Shaping an antibody interface against Cellulomonas thioredoxin

The target was thioredoxin from Cellulomonas, a member of a family of small redox proteins. The binding site spanned helices, strands and their connecting loops, and the binder was an antibody Fv.

Target sequence: MSTVDVTDLTFEHEVLRSDLPVVVDFWAEWCGPCRLVSPVIEELSEEYAGRVKFVKVDTEENPGLREDMRVQSIPYLAFFTGGELENGLIGARPKAVIKEAVEELLAARETQSGS

Starting design: VH: QVQLVQSGSELKKPGASVKVSCKASGYTIISNRINWVRQAPGQGLEWMGWISMVTGKPTYAQGFTGRFVFSLDTSVSTAYLQISSLKAEDTAVYYCARFSFGELPSGDTNWQAGVWGQGTTVTVSS VL: DIQMTQSPSTLSASVGDRVTITCRASQSVTKRLAWYQQKPGKAPKLLIYKATNLQSGVPSRFSGSGSGTEFTLTISSLQPDDFATYYCQQYGRLPYTFGQGTKLEIK

A model of the two together, with the target as the first chain:
């Protein structure tokens, strides 16, 4: 497992202060569709190791984050760079859709110079 | 609720320095960058860069890597833009802004998106 | 750097008209495009983000469309309050860049 479990108390350190782009998987045990997303997140965490950080937030155990992010529908994937929410995907999505969003996140972080 | 309040207008001579403040208030878990944007008289908008409210690290657009310095005082939730060795061409309105365009999971409008300070006019003349 | 080109630069129209402003990016920015309204002496006001998402409190007569390199802001029935300068902004890649602006004037 390459994913990190993140809580109300560790979110700032693990997500906002991360040097890498971060994908946050908001889930809960009662969420059937979340079980379809979890294996995809594990695969991508290995595929993007060292380039993108993948973390998981259990919304039942972390009501502060659920409320602060206004998470009303799970699974929800939040995409952060440099402490800023850049993108979000609501619902269970195919790996190709999630991977496209990850690539967009990486591209947005890069500086495009004329040199 | 989410607000950016800037310091007042400045009249300066060439060679002087100016420090513009931008006080942030409101909740910011999804928006932690203060962007700086310049608008010269009669001109369009130009992104200068940002500073992270979490790390204090600035990012500068290429044309702003010299005399322009972003800084932060977290104790008063205030970002600063300092311009040294002022030139007449620095005459402009300087805005701070939170862009915060990430999609929220509820489908609600992102309540923190697109918050701008009122602008600070810096006039540089002899 | 991604160049953002707006057209037209100036647009004259009457109250009640449907107006369209176009923004072209030199490279794809996907849907990472915002539209702003600015009146003299005021800060820009966000109208649209993510190309099509209407910001809270913005009238429904404003709409955005497009993706990639071509984007459009539409005002379906122009109101007196809508005479202003409009800017697009890409936020798909650093550095963030704005279009040159479109001044919407009363005919």
């Amino acid at each position: 497992m390459s994913t990190v479990d993140v809580t109300d108390l560790t979110f700032e350190h693990e997500v906002l202060r991360s040097d890498l782009p971060v994908v946050v998987d908001f889930w809960a045990e009662w969420c059937g569709p979340c079980r379809l997303v979890s294996p995809v997140i594990e695969e991508l965490s290995e595929e993007y190791a060292g380039r993108v950080k993948f973390v998981k937030v259990d919304t039942e155990e972390n009501p502060g984050l659920r409320e602060d992010m206004r998470v009303q529908s799970i699974p929800y994937l939040a995409f952060f760079t440099g402490g800023e929410l850049e993108n979000g995907l609501i619902g269970a999505r195919p790996k190709a859709v999630i991977k496209e969003a990850v690539e967009e996140l990486l591209a947005a972080r890069e500086t495009q110079s004329g040199s | 609720q989410v607000q950016l309040v800037q310091s007042g207008s400045e009249l300066k001579k060439p060679g002087a320095s100016v420090k513009v403040s931008c006080k942030a208030s409101g909740y910011t878990i999804i928006s932690n960058r203060i962007n700086w944007v310049r608008q010269a008289p009669g001109q369009g908008l130009e992104w200068m860069g940002w500073i992270s409210m979490v790390t204090g690290k600035p990012t500068y657009a290429q044309g702003f890597t010299g005399r322009f310095v972003f800084s932060l005082d977290t104790s008063v939730s205030t970002a600063y833009l300092q311009i040294s060795s002022l030139k007449a061409e620095d005459t402009a309105v300087y805005y701070c802004a939170r862009f915060s365009f990430g999609e929220l999971p509820s489908g609600d409008t992102n309540w923190q998106a697109g918050v701008w300070g009122q602008g600070t006019t810096v006039t540089v003349s002899s | 750097d991604i160049q953002m080109t707006q057209s037209p630069s100036t647009l004259s129209a009457s109250v009640g008209d449907r107006v369209t402003i176009t923004c072209r990016a030199s490279q794809s920015v996907t849907k990472r495009l915002a539209w702003y309204q600015q009146k003299p002496g005021k800060a820009p006001k966000l109208l649209i983000y993510k190309a099509t998402n209407l910001q809270s409190g913005v009238p429904s007569r404003f709409s955005g469309s497009g993706s990639g390199t071509e984007f459009t802001l539409t005002i379906s029935s122009l109101q007196p309050d809508d005479f202003a300068t409009y800017y697009c902004q890409q936020y798909g890649r650093l550095p963030y860049t704005f279009g040159q602006g479109t001044k919407l004037e009363i005919k």

Numbering runs sequentially along each chain. Binder residues are labelled heavy-chain or light-chain, and unlabelled residues belong to the target. All structures and binding outcomes were computed, not measured. Each step applied several swaps to the template, the best design so far, and was compared with it.

The first step made heavy-chain S100G/S106I/W111Y. The serines had hydrogen-bonded to E84 and packed on Q72, respectively, while the tryptophan lay against R70. The predicted verdict was neutral for binding, and the template stayed. Glycine reached E84 through its backbone and isoleucine still met Q72, which perhaps cushioned the loss of aromatic contact with R70.

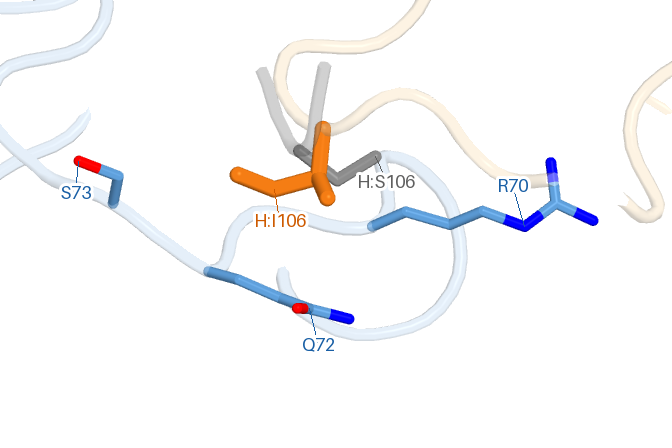
Heavy-chain S106I beside R70, Q72 and S73, with the old side chain gray, the new one orange and target residues blue. Throughout, dashed lines are the polar contacts of just the one model drawn; the discussion ignores those that don't recur across predictions.

In heavy-chain I30K/G102D, both original residues had backbone hydrogen bonds with L85, and the isoleucine also packed on M69 and L85. Predicted binding stayed level, leaving the template unchanged. Lysine kept those contacts and added a bond to the M69 backbone, but aspartate only grazed L85, so gain and loss may have cancelled.

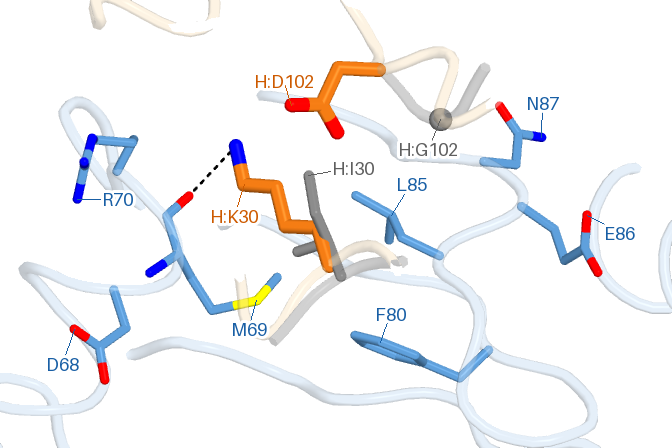
Heavy-chain I30K/G102D with M69, F80, L85, E86 and N87.

Heavy-chain I30T/V54I replaced the same isoleucine, along with a CDR-H2 valine resting on L16 and R17. The model expected binding to rise, and this became the template. Both new residues kept their predecessors' contacts, while a hydrogen bond to E84 passed from heavy-chain S100 to heavy-chain S31. The larger isoleucine may have fitted better, though the contacts barely explain the gain.

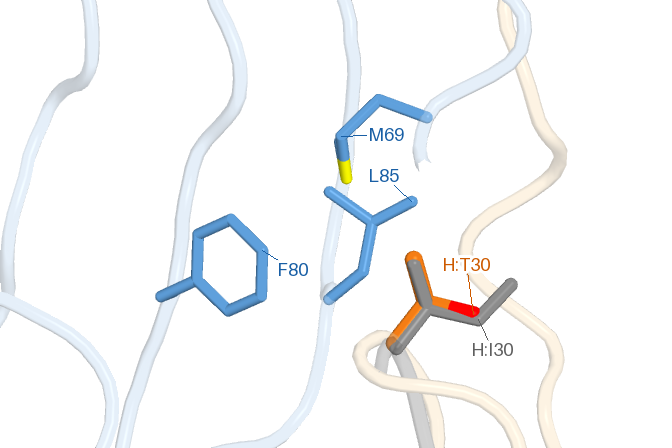
Heavy-chain I30T with M69, F80 and L85.

Next came heavy-chain I29F/R33K/N110Y. The isoleucine had packed on F11, D68 and M69, the arginine had engaged T81 and E84 and formed a salt bridge with E86, and the asparagine had brushed R70. The swaps were predicted to destabilize binding and were discarded. Phenylalanine added L65, lysine preserved the arginine's contacts and tyrosine packed on R70. The cost may have arisen elsewhere, as heavy-chain S31 released E84 and heavy-chain D108 lost its packing on R70.

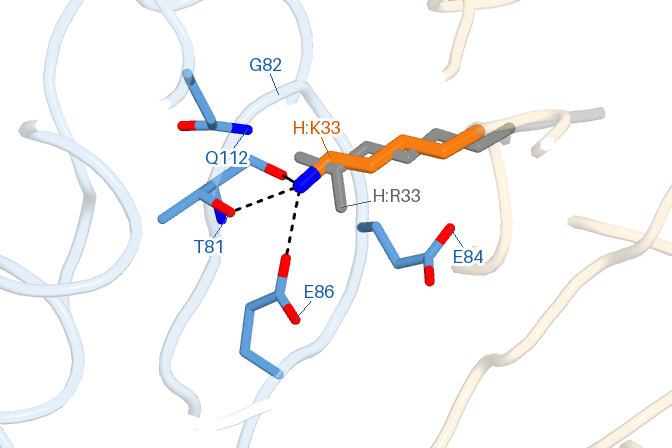
Heavy-chain R33K with T81, G82, E84 and E86.

Heavy-chain R33A/S106D changed that arginine and a serine lying loosely by R70 and Q72. Modelled binding dropped sharply, and the template was retained. The variant could not be placed reliably on the target. Alanine cannot pair with E86, a plausible cause, although the added aspartate may have contributed.

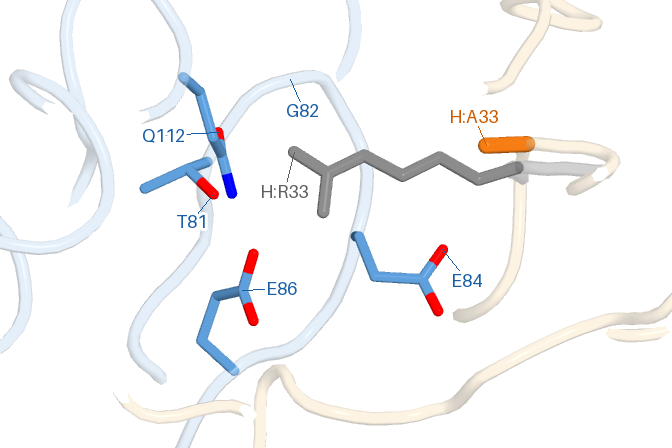
Heavy-chain R33A overlaid on the template's pose, with T81, G82, E84 and E86.

Heavy-chain S52W and light-chain R93G replaced residues that skimmed G82 and A107/A108, respectively. The model expected a steep fall in binding, so neither was kept. Tryptophan packed on G82, but light-chain T30 and light-chain R32 both let go of E104. Losing that grip, including a salt bridge, probably outweighed the new packing.

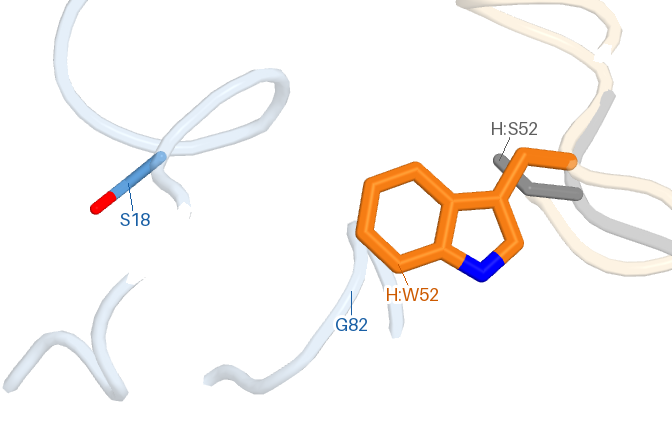
Heavy-chain S52W with S18 and G82.

The following step combined heavy-chain T30M/S31R with light-chain L94N. The threonine had contacted M69 and L85, the serine had bonded to E84, and the leucine had grazed T111 and Q112. The set was predicted to be strongly destabilizing and was rejected. Methionine reached F80 and asparagine bonded to the R109 backbone, but arginine scarcely met E84 despite its opposite charge, perhaps being too long for that spot.

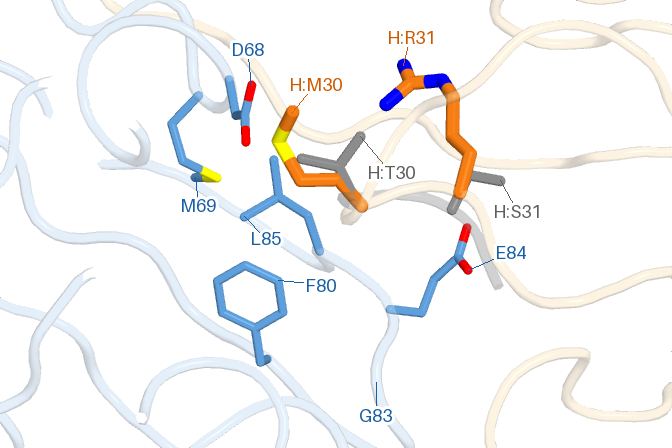
Heavy-chain T30M/S31R with M69, F80, E84 and L85.

Heavy-chain S31L/D108Y altered the same E84-bonded serine and an aspartate salt-bridged to R70. Predicted binding dropped markedly, and the template stood. Neither replacement held a stable target contact, suggesting that hydrophobic bulk was a poor substitute for these polar pairings.

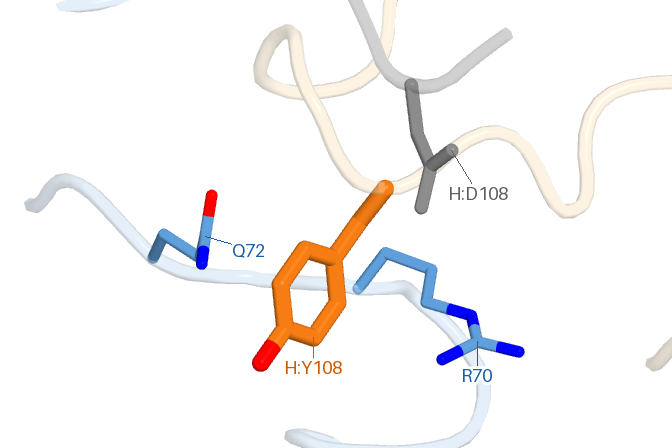
Heavy-chain D108Y with R70 and Q72.

Heavy-chain I29F/I54G/D108P involved the residues facing F11, L16/R17 and R70, respectively. Binding was expected to fall greatly, and the swaps were dropped. No dependable binding arrangement emerged. Glycine offers no side chain for packing and proline no charge for R70, so either could have been responsible.

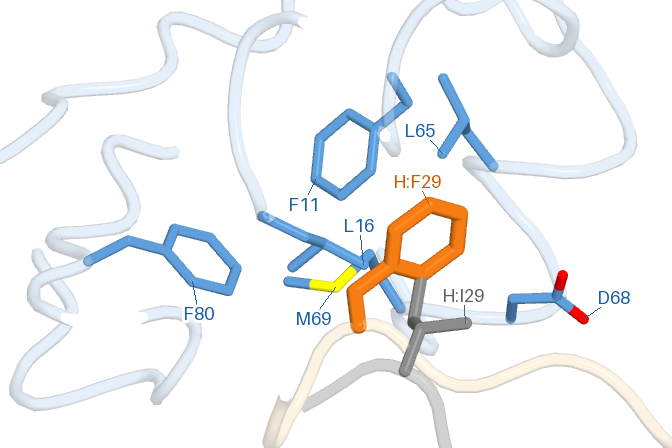
Heavy-chain I29F with F11, L65, D68 and M69.

Heavy-chain L104I was then joined with light-chain G92E/L94F. The heavy-chain leucine had packed on R70, while the light-chain pair lay lightly against A108 and T111/Q112. The computed verdict was destabilizing, and the template remained. Phenylalanine packed on T111 and Q112, but glutamate found no partner and isoleucine made only glancing contacts. Looser packing at R70 may have mattered, as may new negative charge near an acidic surface.

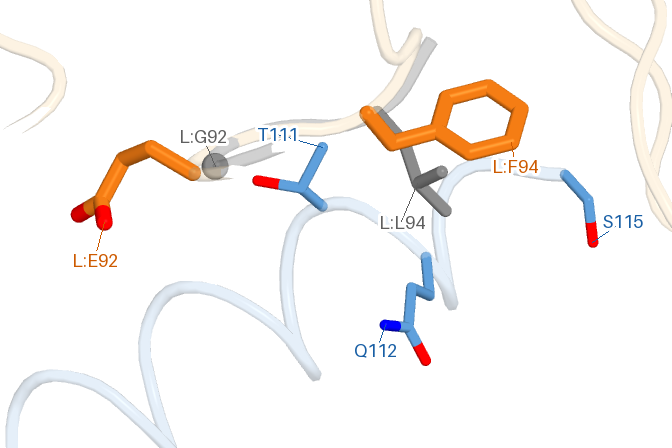
Light-chain G92E/L94F with T111, Q112 and S115.

Heavy-chain G102A and light-chain G92Y replaced two glycines, the first barely reaching L85, E86 and N87, the second A108. Predicted binding rose, and both swaps entered the template. Alanine packed on all three strand residues, whereas tyrosine had no lasting contact. A methyl group filling a small gap was the likelier explanation, although the swaps were not tested separately.

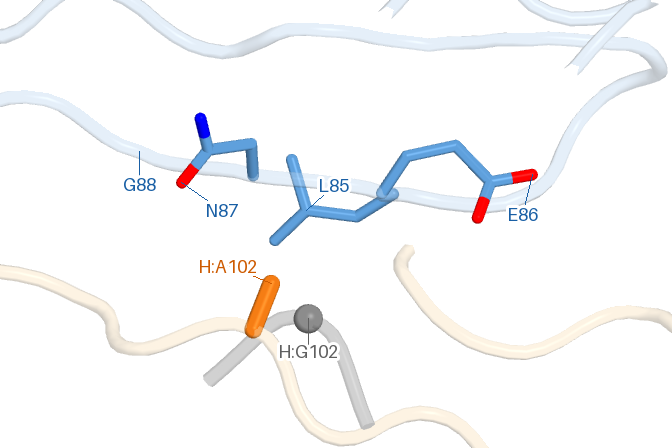
Heavy-chain G102A with L85, E86, N87 and G88.

Heavy-chain S31L/S52N changed one serine bonded to E84 and another just touching G82. The model expected binding to fall, and the pair was set aside. Asparagine gained a bond to the G82 backbone, but leucine could not hydrogen-bond to E84 and heavy-chain A102 slipped off E86. These losses apparently exceeded the gain.

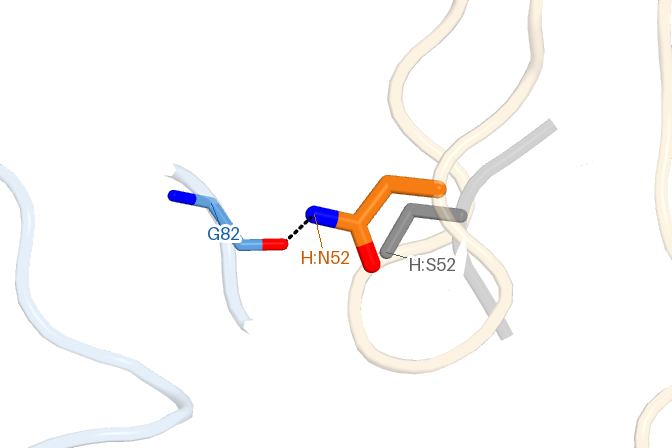
Heavy-chain S52N beside G82.

Heavy-chain R33K/S100Y/S106N replaced the arginine paired with E86, a serine grazing E84 and another packed on R70 and Q72. The combination was predicted to be heavily destabilizing and was not adopted. Lysine kept the salt bridge and tyrosine packed on E84 and L85, while asparagine retained only Q72. The contacts did not account for so large a decline.

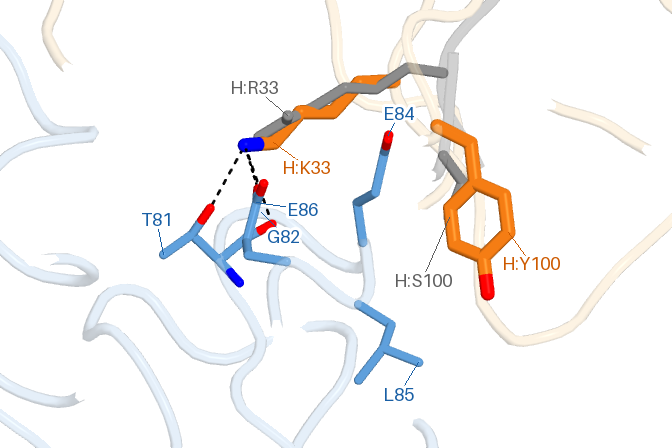
Heavy-chain R33K/S100Y with T81, E84, L85 and E86.

In heavy-chain I29Y/W111V/A113Q, the isoleucine had packed on F11, D68 and M69, while the other two lacked stable contacts. Modelled binding rose, making this the template. Tyrosine extended to L65, valine packed on R70 and glutamine stayed clear. Heavy-chain S100 also engaged E84 and the L85 backbone, and light-chain R32 formed a salt bridge with E86. Since phenylalanine had also reached L65 in an unsuccessful variant, the ring alone could not be credited.

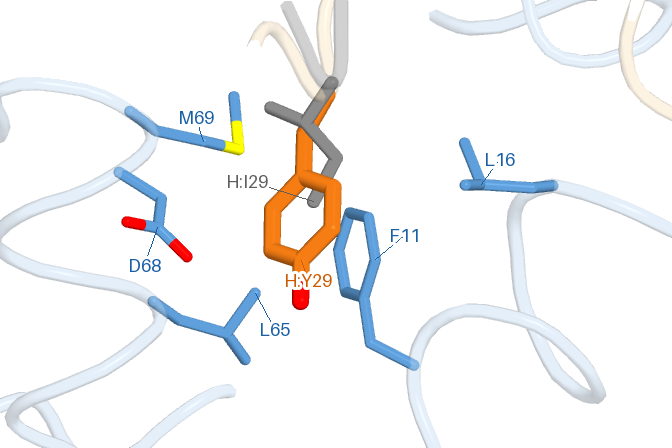
Heavy-chain I29Y with F11, L16, L65, D68 and M69.

Heavy-chain F101Y/N110F changed residues with slight contacts to L85/E86 and R70, respectively. Binding was expected to fall, and the template was kept. Neither ring settled on the target, and the contacts just gained by heavy-chain S100 and light-chain R32 disappeared, suggesting that CDR-H3 had shifted.

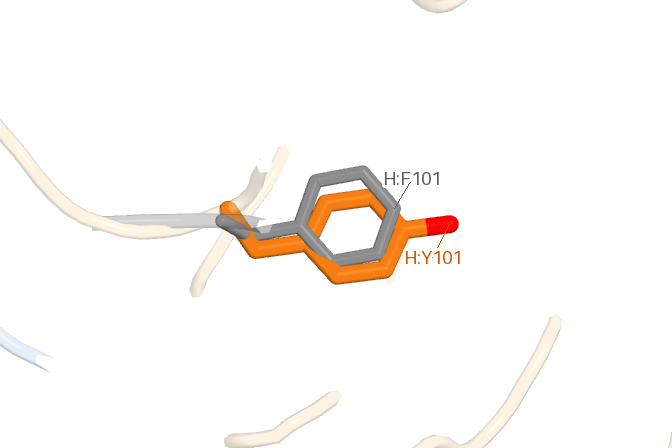
Heavy-chain F101Y, with no target residue near enough to be drawn.

Heavy-chain R33H/A102T/P105N replaced the arginine bridging to E86, the alanine against L85 and N87, and a proline that packed on V71 and Y76 and made backbone bonds with Q72 and S73. The predicted effect was severely destabilizing, and the swaps were rejected. Threonine and asparagine both bonded to the target's backbone, but histidine lost T81 and E86, and neighbouring CDR-H3 contacts gave way. The new bonds probably could not replace the salt bridge and the proline's rigid fit.

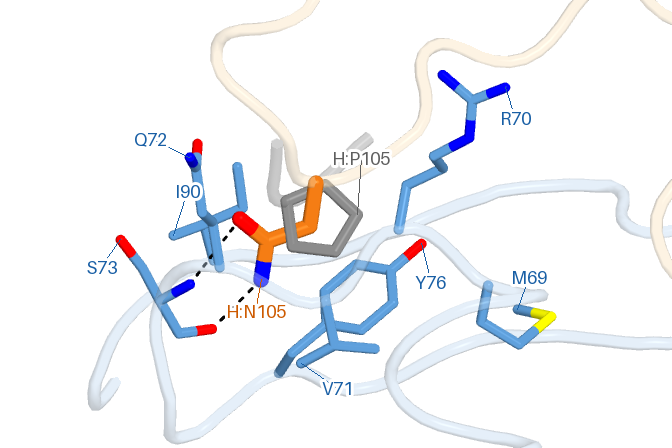
Heavy-chain P105N with V71, Q72, S73, Y76 and I90.

The best design carried heavy-chain I29Y/T30/I54 in place of the starting I29/I30/V54, together with heavy-chain G102A/W111V/A113Q and light-chain G92Y. It was predicted to bind far better than the starting design, with a confidently modelled interface.

Final design: VH: QVQLVQSGSELKKPGASVKVSCKASGYTYTSNRINWVRQAPGQGLEWMGWISMITGKPTYAQGFTGRFVFSLDTSVSTAYLQISSLKAEDTAVYYCARFSFAELPSGDTNVQQGVWGQGTTVTVSS VL: DIQMTQSPSTLSASVGDRVTITCRASQSVTKRLAWYQQKPGKAPKLLIYKATNLQSGVPSRFSGSGSGTEFTLTISSLQPDDFATYYCQQYYRLPYTFGQGTKLEIK

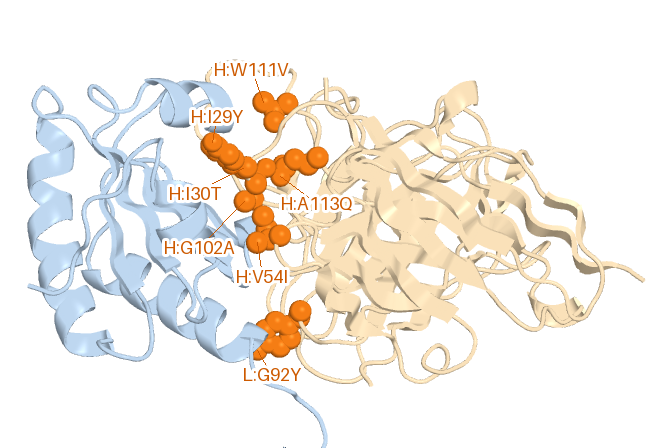
The final complex, with the target pale blue, the binder pale orange and side chains that differ from the start as orange spheres.

The predictions favored an interface centred on the target's T81–N87 stretch, held by backbone hydrogen bonds from CDR-H1 and by arginines at heavy-chain 33 and light-chain 32 facing E86, the latter also pairing with E104. Beside this stretch they favored small side chains: serine at heavy-chain 31 and 100, threonine at heavy-chain 30 and alanine at heavy-chain 102. Packing came from heavy-chain Y29 on F11, L65 and M69, heavy-chain I54 on L16 and R17, heavy-chain P105 on V71 and Y76, and heavy-chain V111 on R70. Although no swap was tested alone, the predictions argued against replacing heavy-chain R33, removing the charge of heavy-chain D108, enlarging heavy-chain S31, or gaining packing at the expense of existing salt bridges.